# Mutating a minibinder against a gammaproteobacterial response regulator

The surface covered by the binder lay on helices of a response regulator from Gammaproteobacteria, where aliphatic side chains sat among charged and polar ones. The binder was a 75-residue helical miniprotein.

Target sequence: MKRSAKVSAVMHKLLIEKEMDGFSVIELRDASISISNDHTEPDEARKIVYRQILRFIKNDWLRSEGTGQKKRYFQTDLFKTLQVAPKPEAVEIEISSMTDYSILRRERSQYKGELEIVLGEIEEYQSLNHRFPELKVKLTPFLEQAKERSAHLLGKVNVLTNVLKTLSEGKTTC

Starting binder sequence: SGMNAQALALTVALLELVYNPEPSTVAEIRRELQQLEDILDRMYREYGDDPIMQFFYRLFRRYHDKARRRFEAQQ

Computed backbone of the complex, before any changes:
């Protein structure tokens, strides 16, 4: 009887379905983010995939070549002959009946990031006005535009927050 | 949503106070900084579970700490 193994759904998708081989930690991290909607920060995602790589190395399912930034990981012959099944996780049954609104959370996160950038612009314009008062007349239109953009971005964040809150409350009333 | 608009306005007001204080004494500026902090702290105590309020609290605290150090170094 040939050996069989169960692996995380993420590793199954990346190594079996996408057939990734000869990859770096960064490449595996970026691929894992692209198939996940958990909005995991890059450092967290890197730690998660690195633990999986170490587990796979311990089981002789991956081997490494190189050092440092050039280190790459390859599927072993043992792994390629295994009957690999994903661990049971939430299975996507039908998108039309179980709509996933993760894109709205991602858009809200993007607008919050843009808002932080615009607040930094406002700070810099005000710093320049203080250090170079002769520029104030020229910079005031830009400062006002940045304030206006900050209010616009907050409006988008508020709407997405209200929508996501409504969707969550609708689910919990059952 | 009204609370989040107030948090934005407080943050913008803080930045304006720090870099464009009207003809005010350092004591008056310090008093205004404390008033802005007290308002935001009260809002955070009441609405701190809101992730947008958490976002503004973090940004406000960063700017406020920088402002306090700037004016204390002038004393």
């Amino acid at each position: 009887m040939k050996r069989s193994a169960k692996v995380s759904a993420v590793m199954h998708k990346l190594l079996i379905e996408k057939e990734m081989d000869g990859f770096s930690v960064i490449e595996l991290r970026d691929a894992s983010i692209s198939i996940s909607n958990d909005h995991t920060e890059p450092d967290e995602a890197r730690k998660i995939v690195y633990r999986q790589i170490l587990r796979f190395i311990k089981n002789d399912w991956l081997r490494s070549e190189g050092t440092g930034q050039k280190k790459r990981y390859f599927q072993t012959d043992l792994f390629k002959t295994l009957q690999v099944a994903p661990k049971p996780e939430a299975v996507e049954i039908e998108i039309s009946s179980m709509t996933d609104y993760s894109i709205l959370r991602r858009e809200r996160s993007q607008y919050k990031g843009e808002l932080e950038i615009v607040l930094g612009e406002i700070e810099e314009y005000q710093s320049l006005n203080h250090r170079f008062p002769e520029l104030k007349v020229k910079l005031t239109p830009f400062l006002e535009q940045a304030k206006e953009r900050s209010a616009h971005l907050l409006g988008k964040v508020n709407v997405l927050t209200n929508v996501l809150k409504t969707l969550s409350e609708g689910k919990t009333t059952c | 949503s009204g609370m989040n608009a107030q948090a934005l306005a407080l943050t913008v007001a803080l930045l304006e106070l720090v870099y464009n204080p009207e003809p005010s004494t350092v004591a008056e500026i310090r008093r205004e900084l404390q008033q802005l902090e007290d308002i935001l702290d009260r809002m955070y105590r009441e609405y701190g579970d809101d992730p947008i309020m958490q976002f503004f609290y973090r940004l406000f605290r960063r700017y406020h700490d920088k402002a306090r150090r700037r004016f204390e170094a002038q004393q």

All structures and outcomes were computed rather than measured, so every effect on binding is a prediction. Each round mutated the working design, meaning the best binder so far, and was judged against it.

## Round 1: Y63E

Y63E, in binder helix 3, ranked worse than the starting design. It exchanged an aromatic ring for a carboxylate, but neither sequence could be placed reliably on the target, so contacts offered no explanation. Y63 was kept.

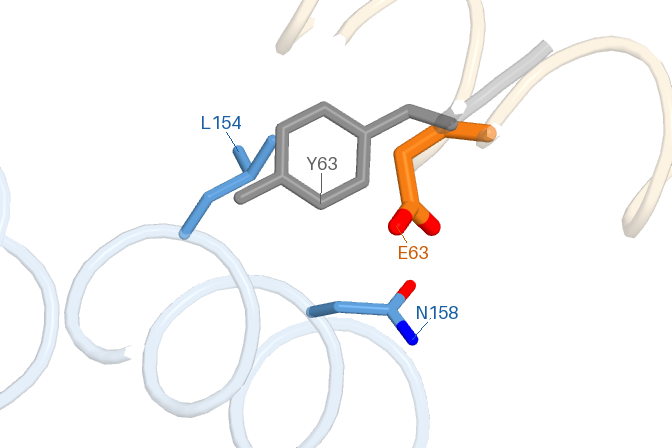
Y63E near target L154 and N158, with the old binder laid onto the new pose, the old side chain in gray, the new one in orange and target residues in blue. Here and below, any dashes link polar atoms that lie close in one sampled model; only those that persist from model to model count as bonds in the text.

## Round 2: S24G and G48P

Together, the loop mutations S24G and G48P gave a predicted gain, and both entered the working design. The binder now had a defined pose, although neither new residue touched the target consistently. Glycine permits unusual turns and proline restricts the backbone, so the pair may have helped arrange the helices. Their separate contributions remained unknown.

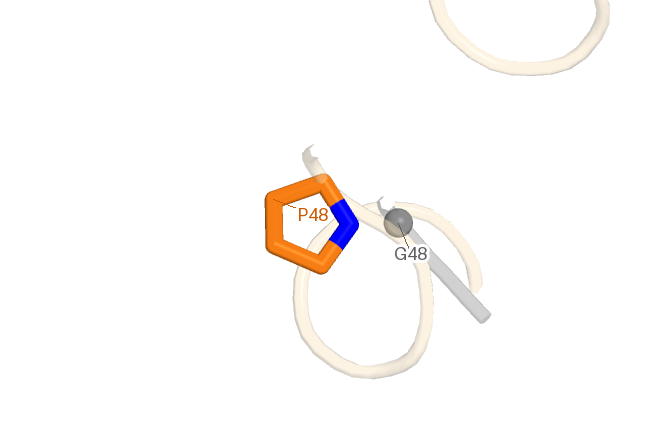
G48P in a binder loop, with no target residue near enough to be drawn.

## Round 3: E16L

E16L, in helix 1, ranked far worse and was discarded. The glutamate had rested against target Q126, whereas the leucine variant had no dependable placement. Leucine cannot form side-chain hydrogen bonds and may have been a poor match for this polar patch.

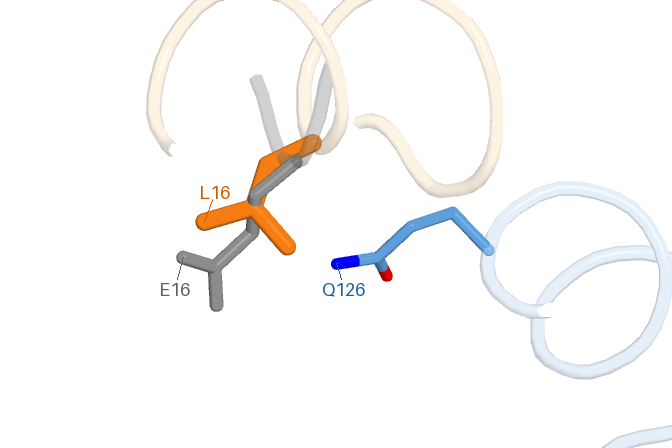
E16L beside target Q126, with the variant laid onto the earlier design's pose.

## Round 4: N20K

The loop mutation N20K brought a predicted loss. Binder N20 had hydrogen-bonded to the backbone of target Q126 and H130 and to the Q126 side chain, while lying against N129 and H130. With lysine, the pose became uncertain. A long, flexible cation probably could not reproduce the bonding geometry of the short amide, and N20 stayed.

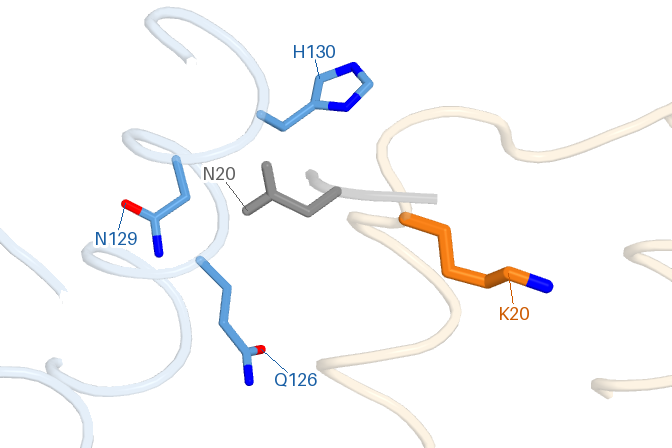
N20K with target Q126, N129 and H130.

## Round 5: E16Y

A large predicted loss followed E16Y. The glutamate's contact with target Q126 gave way to a poorly defined complex. Tyrosine can hydrogen-bond, so a polar group alone seemed insufficient; the bulky ring or the missing charge may have been responsible. The working design kept E16.

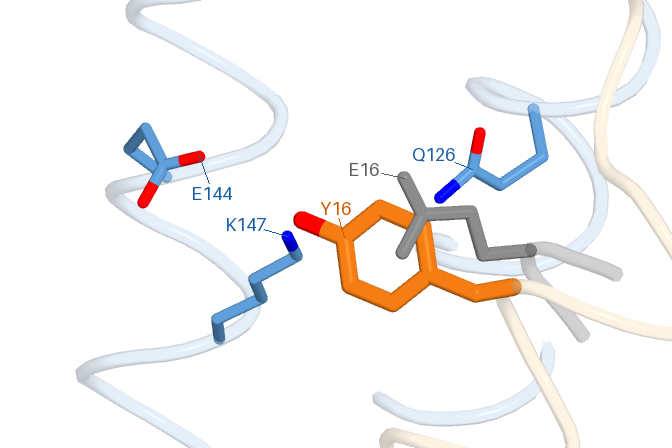
E16Y near target Q126, E144 and K147, with the variant laid onto the earlier design's pose.

## Round 6: F55I and F56M

The helix 3 pair F55I and F56M ranked worse and was dropped. Binder F55 had lain against target K112 and L115, and binder F56 against target L115 and L154. The variant lacked a reliable pose. Both replacements were still hydrophobic, which suggested that aromatic size or shape mattered at one or both positions.

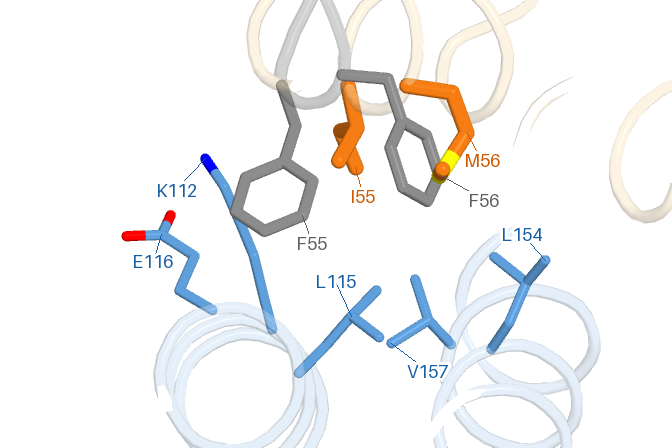
F55I and F56M with target K112, L115, E116, L154 and V157.

## Round 7: Y19M

With Y19M in helix 1, the design ranked far worse. The tyrosine had hydrogen-bonded to target E123 and covered E123, Q126 and S127, while its backbone bonded to target H130. The methionine variant could not be positioned with confidence, plausibly because it lacked both the hydroxyl and the flat ring. Y19 was retained.

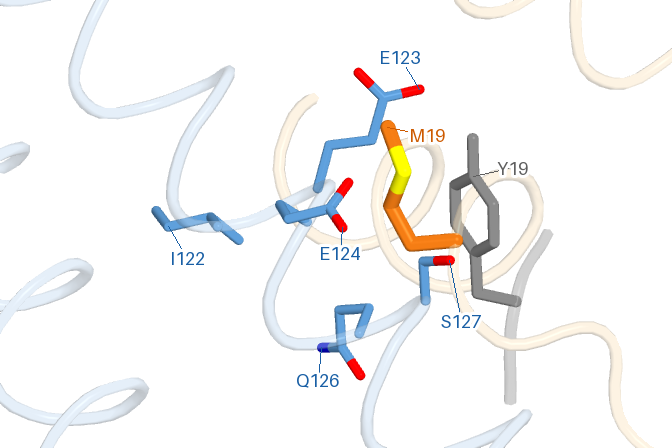
Y19M near target I122, E123, E124, Q126 and S127, with the variant laid onto the earlier design's pose.

## Round 8: E16I

E16I produced a large predicted loss and was set aside. Once the glutamate next to target Q126 was gone, the pose was again unresolved. Leucine, tyrosine and isoleucine differ in shape but all lack a carboxylate, making its removal the simplest shared explanation.

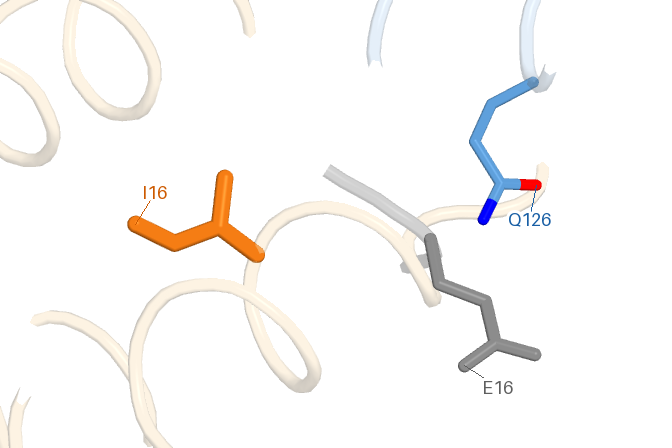
E16I beside target Q126, with the variant laid onto the earlier design's pose.

## Round 9: N20S

N20S ranked far worse, leaving the working design unchanged. No trustworthy pose replaced the one in which the asparagine bonded to target Q126 and H130. Serine is polar but shorter, and together with the lysine result this suggested a need for the reach and shape of the amide.

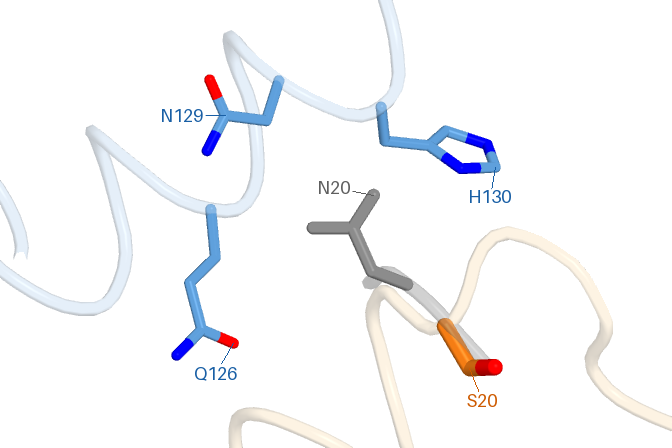
N20S with target Q126, N129 and H130.

## Round 10: L59R

L59R, in helix 3, gave a large predicted gain and was carried forward. Leucine had simply touched target E116; arginine kept that contact and added a salt bridge to it.

The interface also shifted elsewhere. Binder E16 and D50 formed salt bridges with target K147 and K165, respectively, and binder I52 met target R108. Binder L8, T11 and L15 lost their respective contacts with target A151, L119 and I122. The benefit may therefore have reflected a broader resettling in this sequence background, as well as the local charge pair.

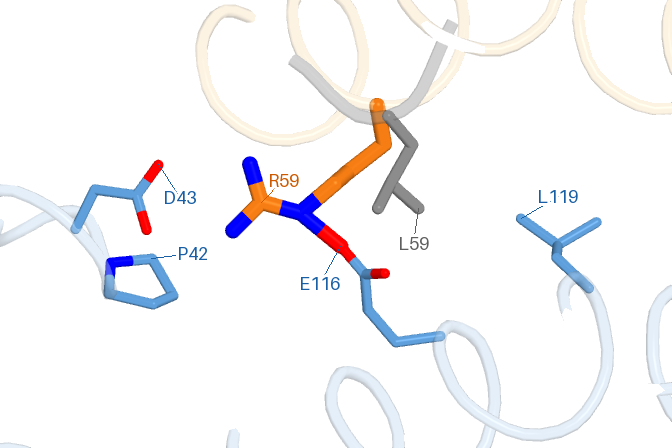
L59R with target P42, D43, E116 and L119.

## Round 11: Q54M

Q54M, also in helix 3, ranked worse and was not adopted. Neither side chain made a persistent contact with the target. However, binder N20 lost its hydrogen bond to the target H130 backbone, and binder D50 its salt bridge with target K165. The effect appeared indirect, and local contacts did not explain it.

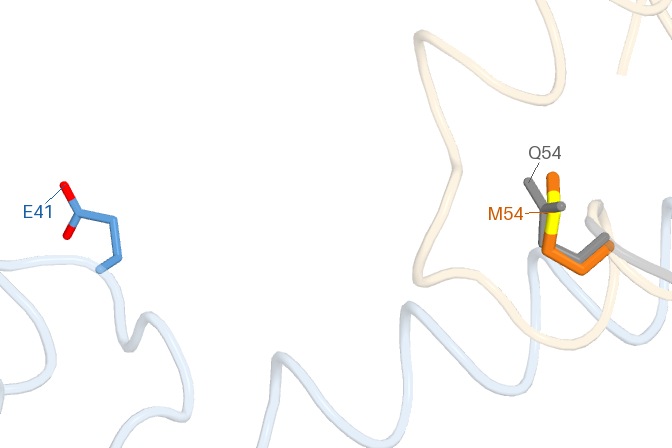
Q54M with target E41.

## Round 12: N4L

In helix 1, N4L caused a large predicted loss. Leucine preserved the asparagine's contact with target L154 but could not replace its hydrogen bond to target N158. Binder F56 gained a contact with target K112, while binder N20 lost its bonds to the backbone of target Q126 and H130. N4, which was kept, may have helped hold helix 1 in register.

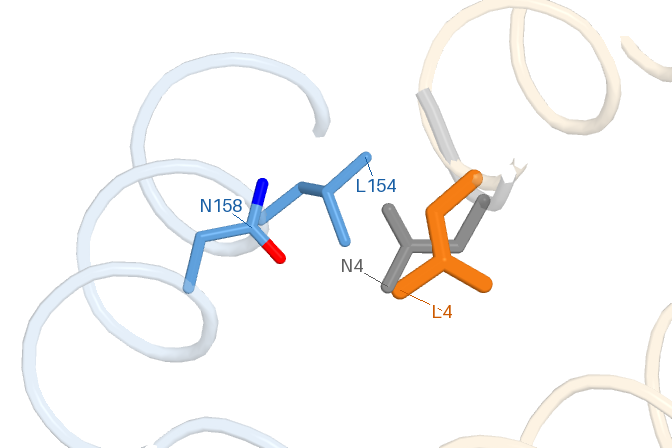
N4L with target L154 and N158.

## Round 13: F55W

F55W ranked better and joined the working design. Tryptophan lay against target K112 and E116, just as phenylalanine had, so no new partner explained the result. The larger ring may have covered the aliphatic stems of those charged side chains more fully.

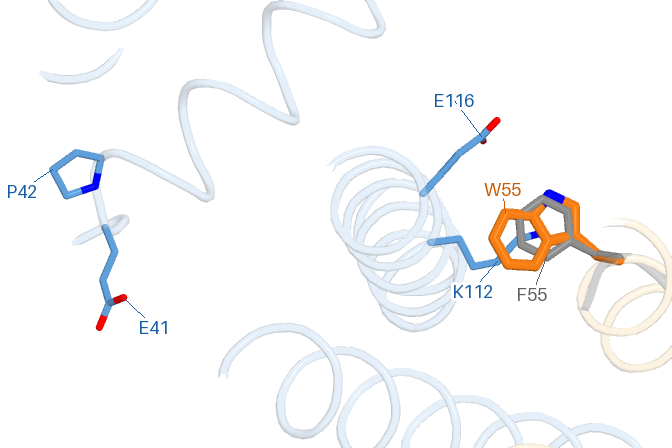
F55W with target E41, P42, K112 and E116.

## Round 14: I52E

A predicted gain came with I52E in helix 3, and the mutation was kept. Isoleucine had touched target R108 and K112 without complementing their charge. Glutamate formed salt bridges with both and rested against R108 and target T161. This pairing apparently outweighed the lost contact between binder F56 and target L115.

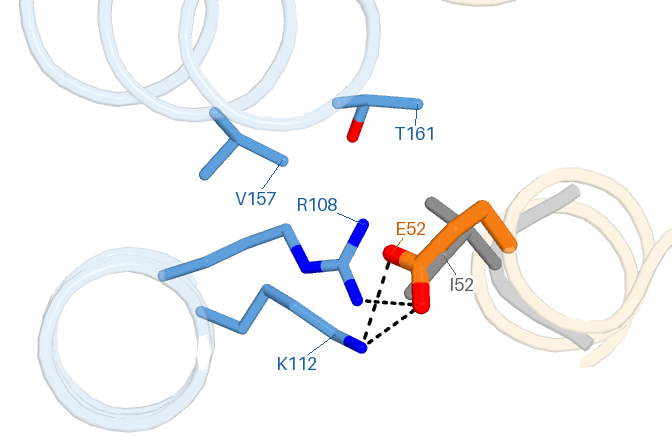
I52E with target R108, K112, V157 and T161.

## Round 15: R59L

The reversion R59L ranked better and was adopted. In place of the arginine's salt bridge with target E116, leucine nestled against target L115 and L119, and binder R62 took over the pairing with E116. Binder N20 lost its bonds to the backbone of target Q126 and H130, so these were apparently dispensable here.

Arginine had been strongly preferred in round 10, before W55 and E52 were present. With them in place, the binder could perhaps bury leucine and still satisfy target E116.

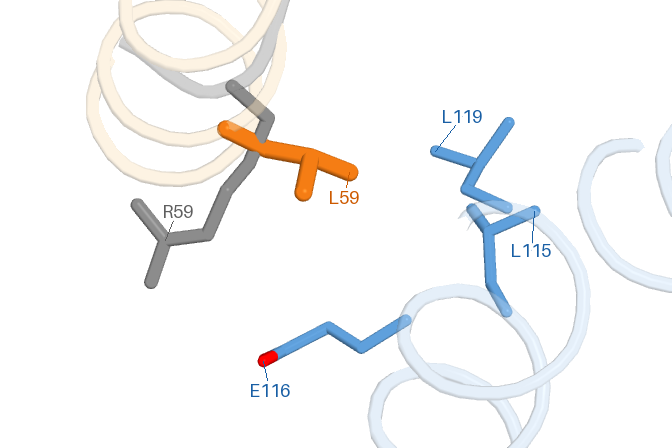
R59L with target L115, E116 and L119.

## The design carrying S24G, G48P, I52E and F55W

The design from round 15 was the best overall. It ranked far better than the start, and its interface was predicted with confidence.

Final binder sequence: SGMNAQALALTVALLELVYNPEPGTVAEIRRELQQLEDILDRMYREYPDDPEMQWFYRLFRRYHDKARRRFEAQQ

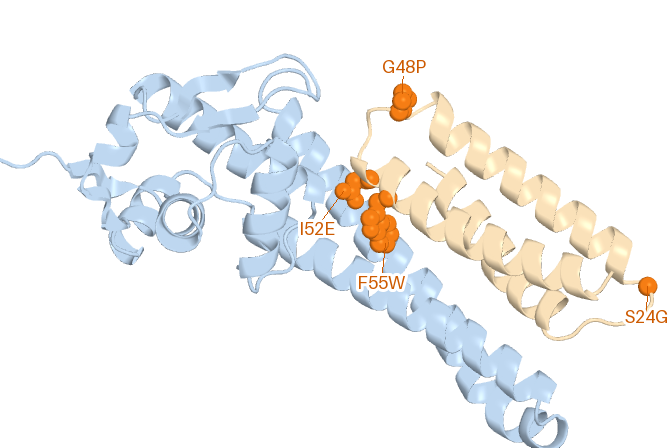
The whole final complex, with the target in pale blue, the binder in pale orange and the side chains that differ from the start as orange spheres.

## What the predictions favored

Along binder helix 1 and the following loop, the predictions favored specific polar side chains: an amide at N4 for target N158, a carboxylate at E16 for target K147, a phenol at Y19 for target E123, and an amide at N20 for target Q126. Binder L8, V12 and L15 supplied packing between them but were never varied.

On helix 3, they favored a hydrophobic center bordered by complementary charges. The large ring of binder W55 covered target K112, L115 and E116, binder F56 met target L154 and V157, and binder L59 and Y63 shared target L119. Acidic binder residues D50, in the preceding loop, and E52 faced the basic patch of target K165, R108 and K112. Basic binder residues R62 and K66 paired with target E116 and E123. Position 59 depended on context, but in both comparisons the preferred design gave target E116 an arginine partner.

The changes to avoid, according to the predictions, were hydrophobic replacements at binder positions 4, 16 and 19, lysine or serine at 20, and removal of both aromatic rings at 55 and 56. Glutamate at 63 and methionine at 54 were also disfavored, for less clear reasons.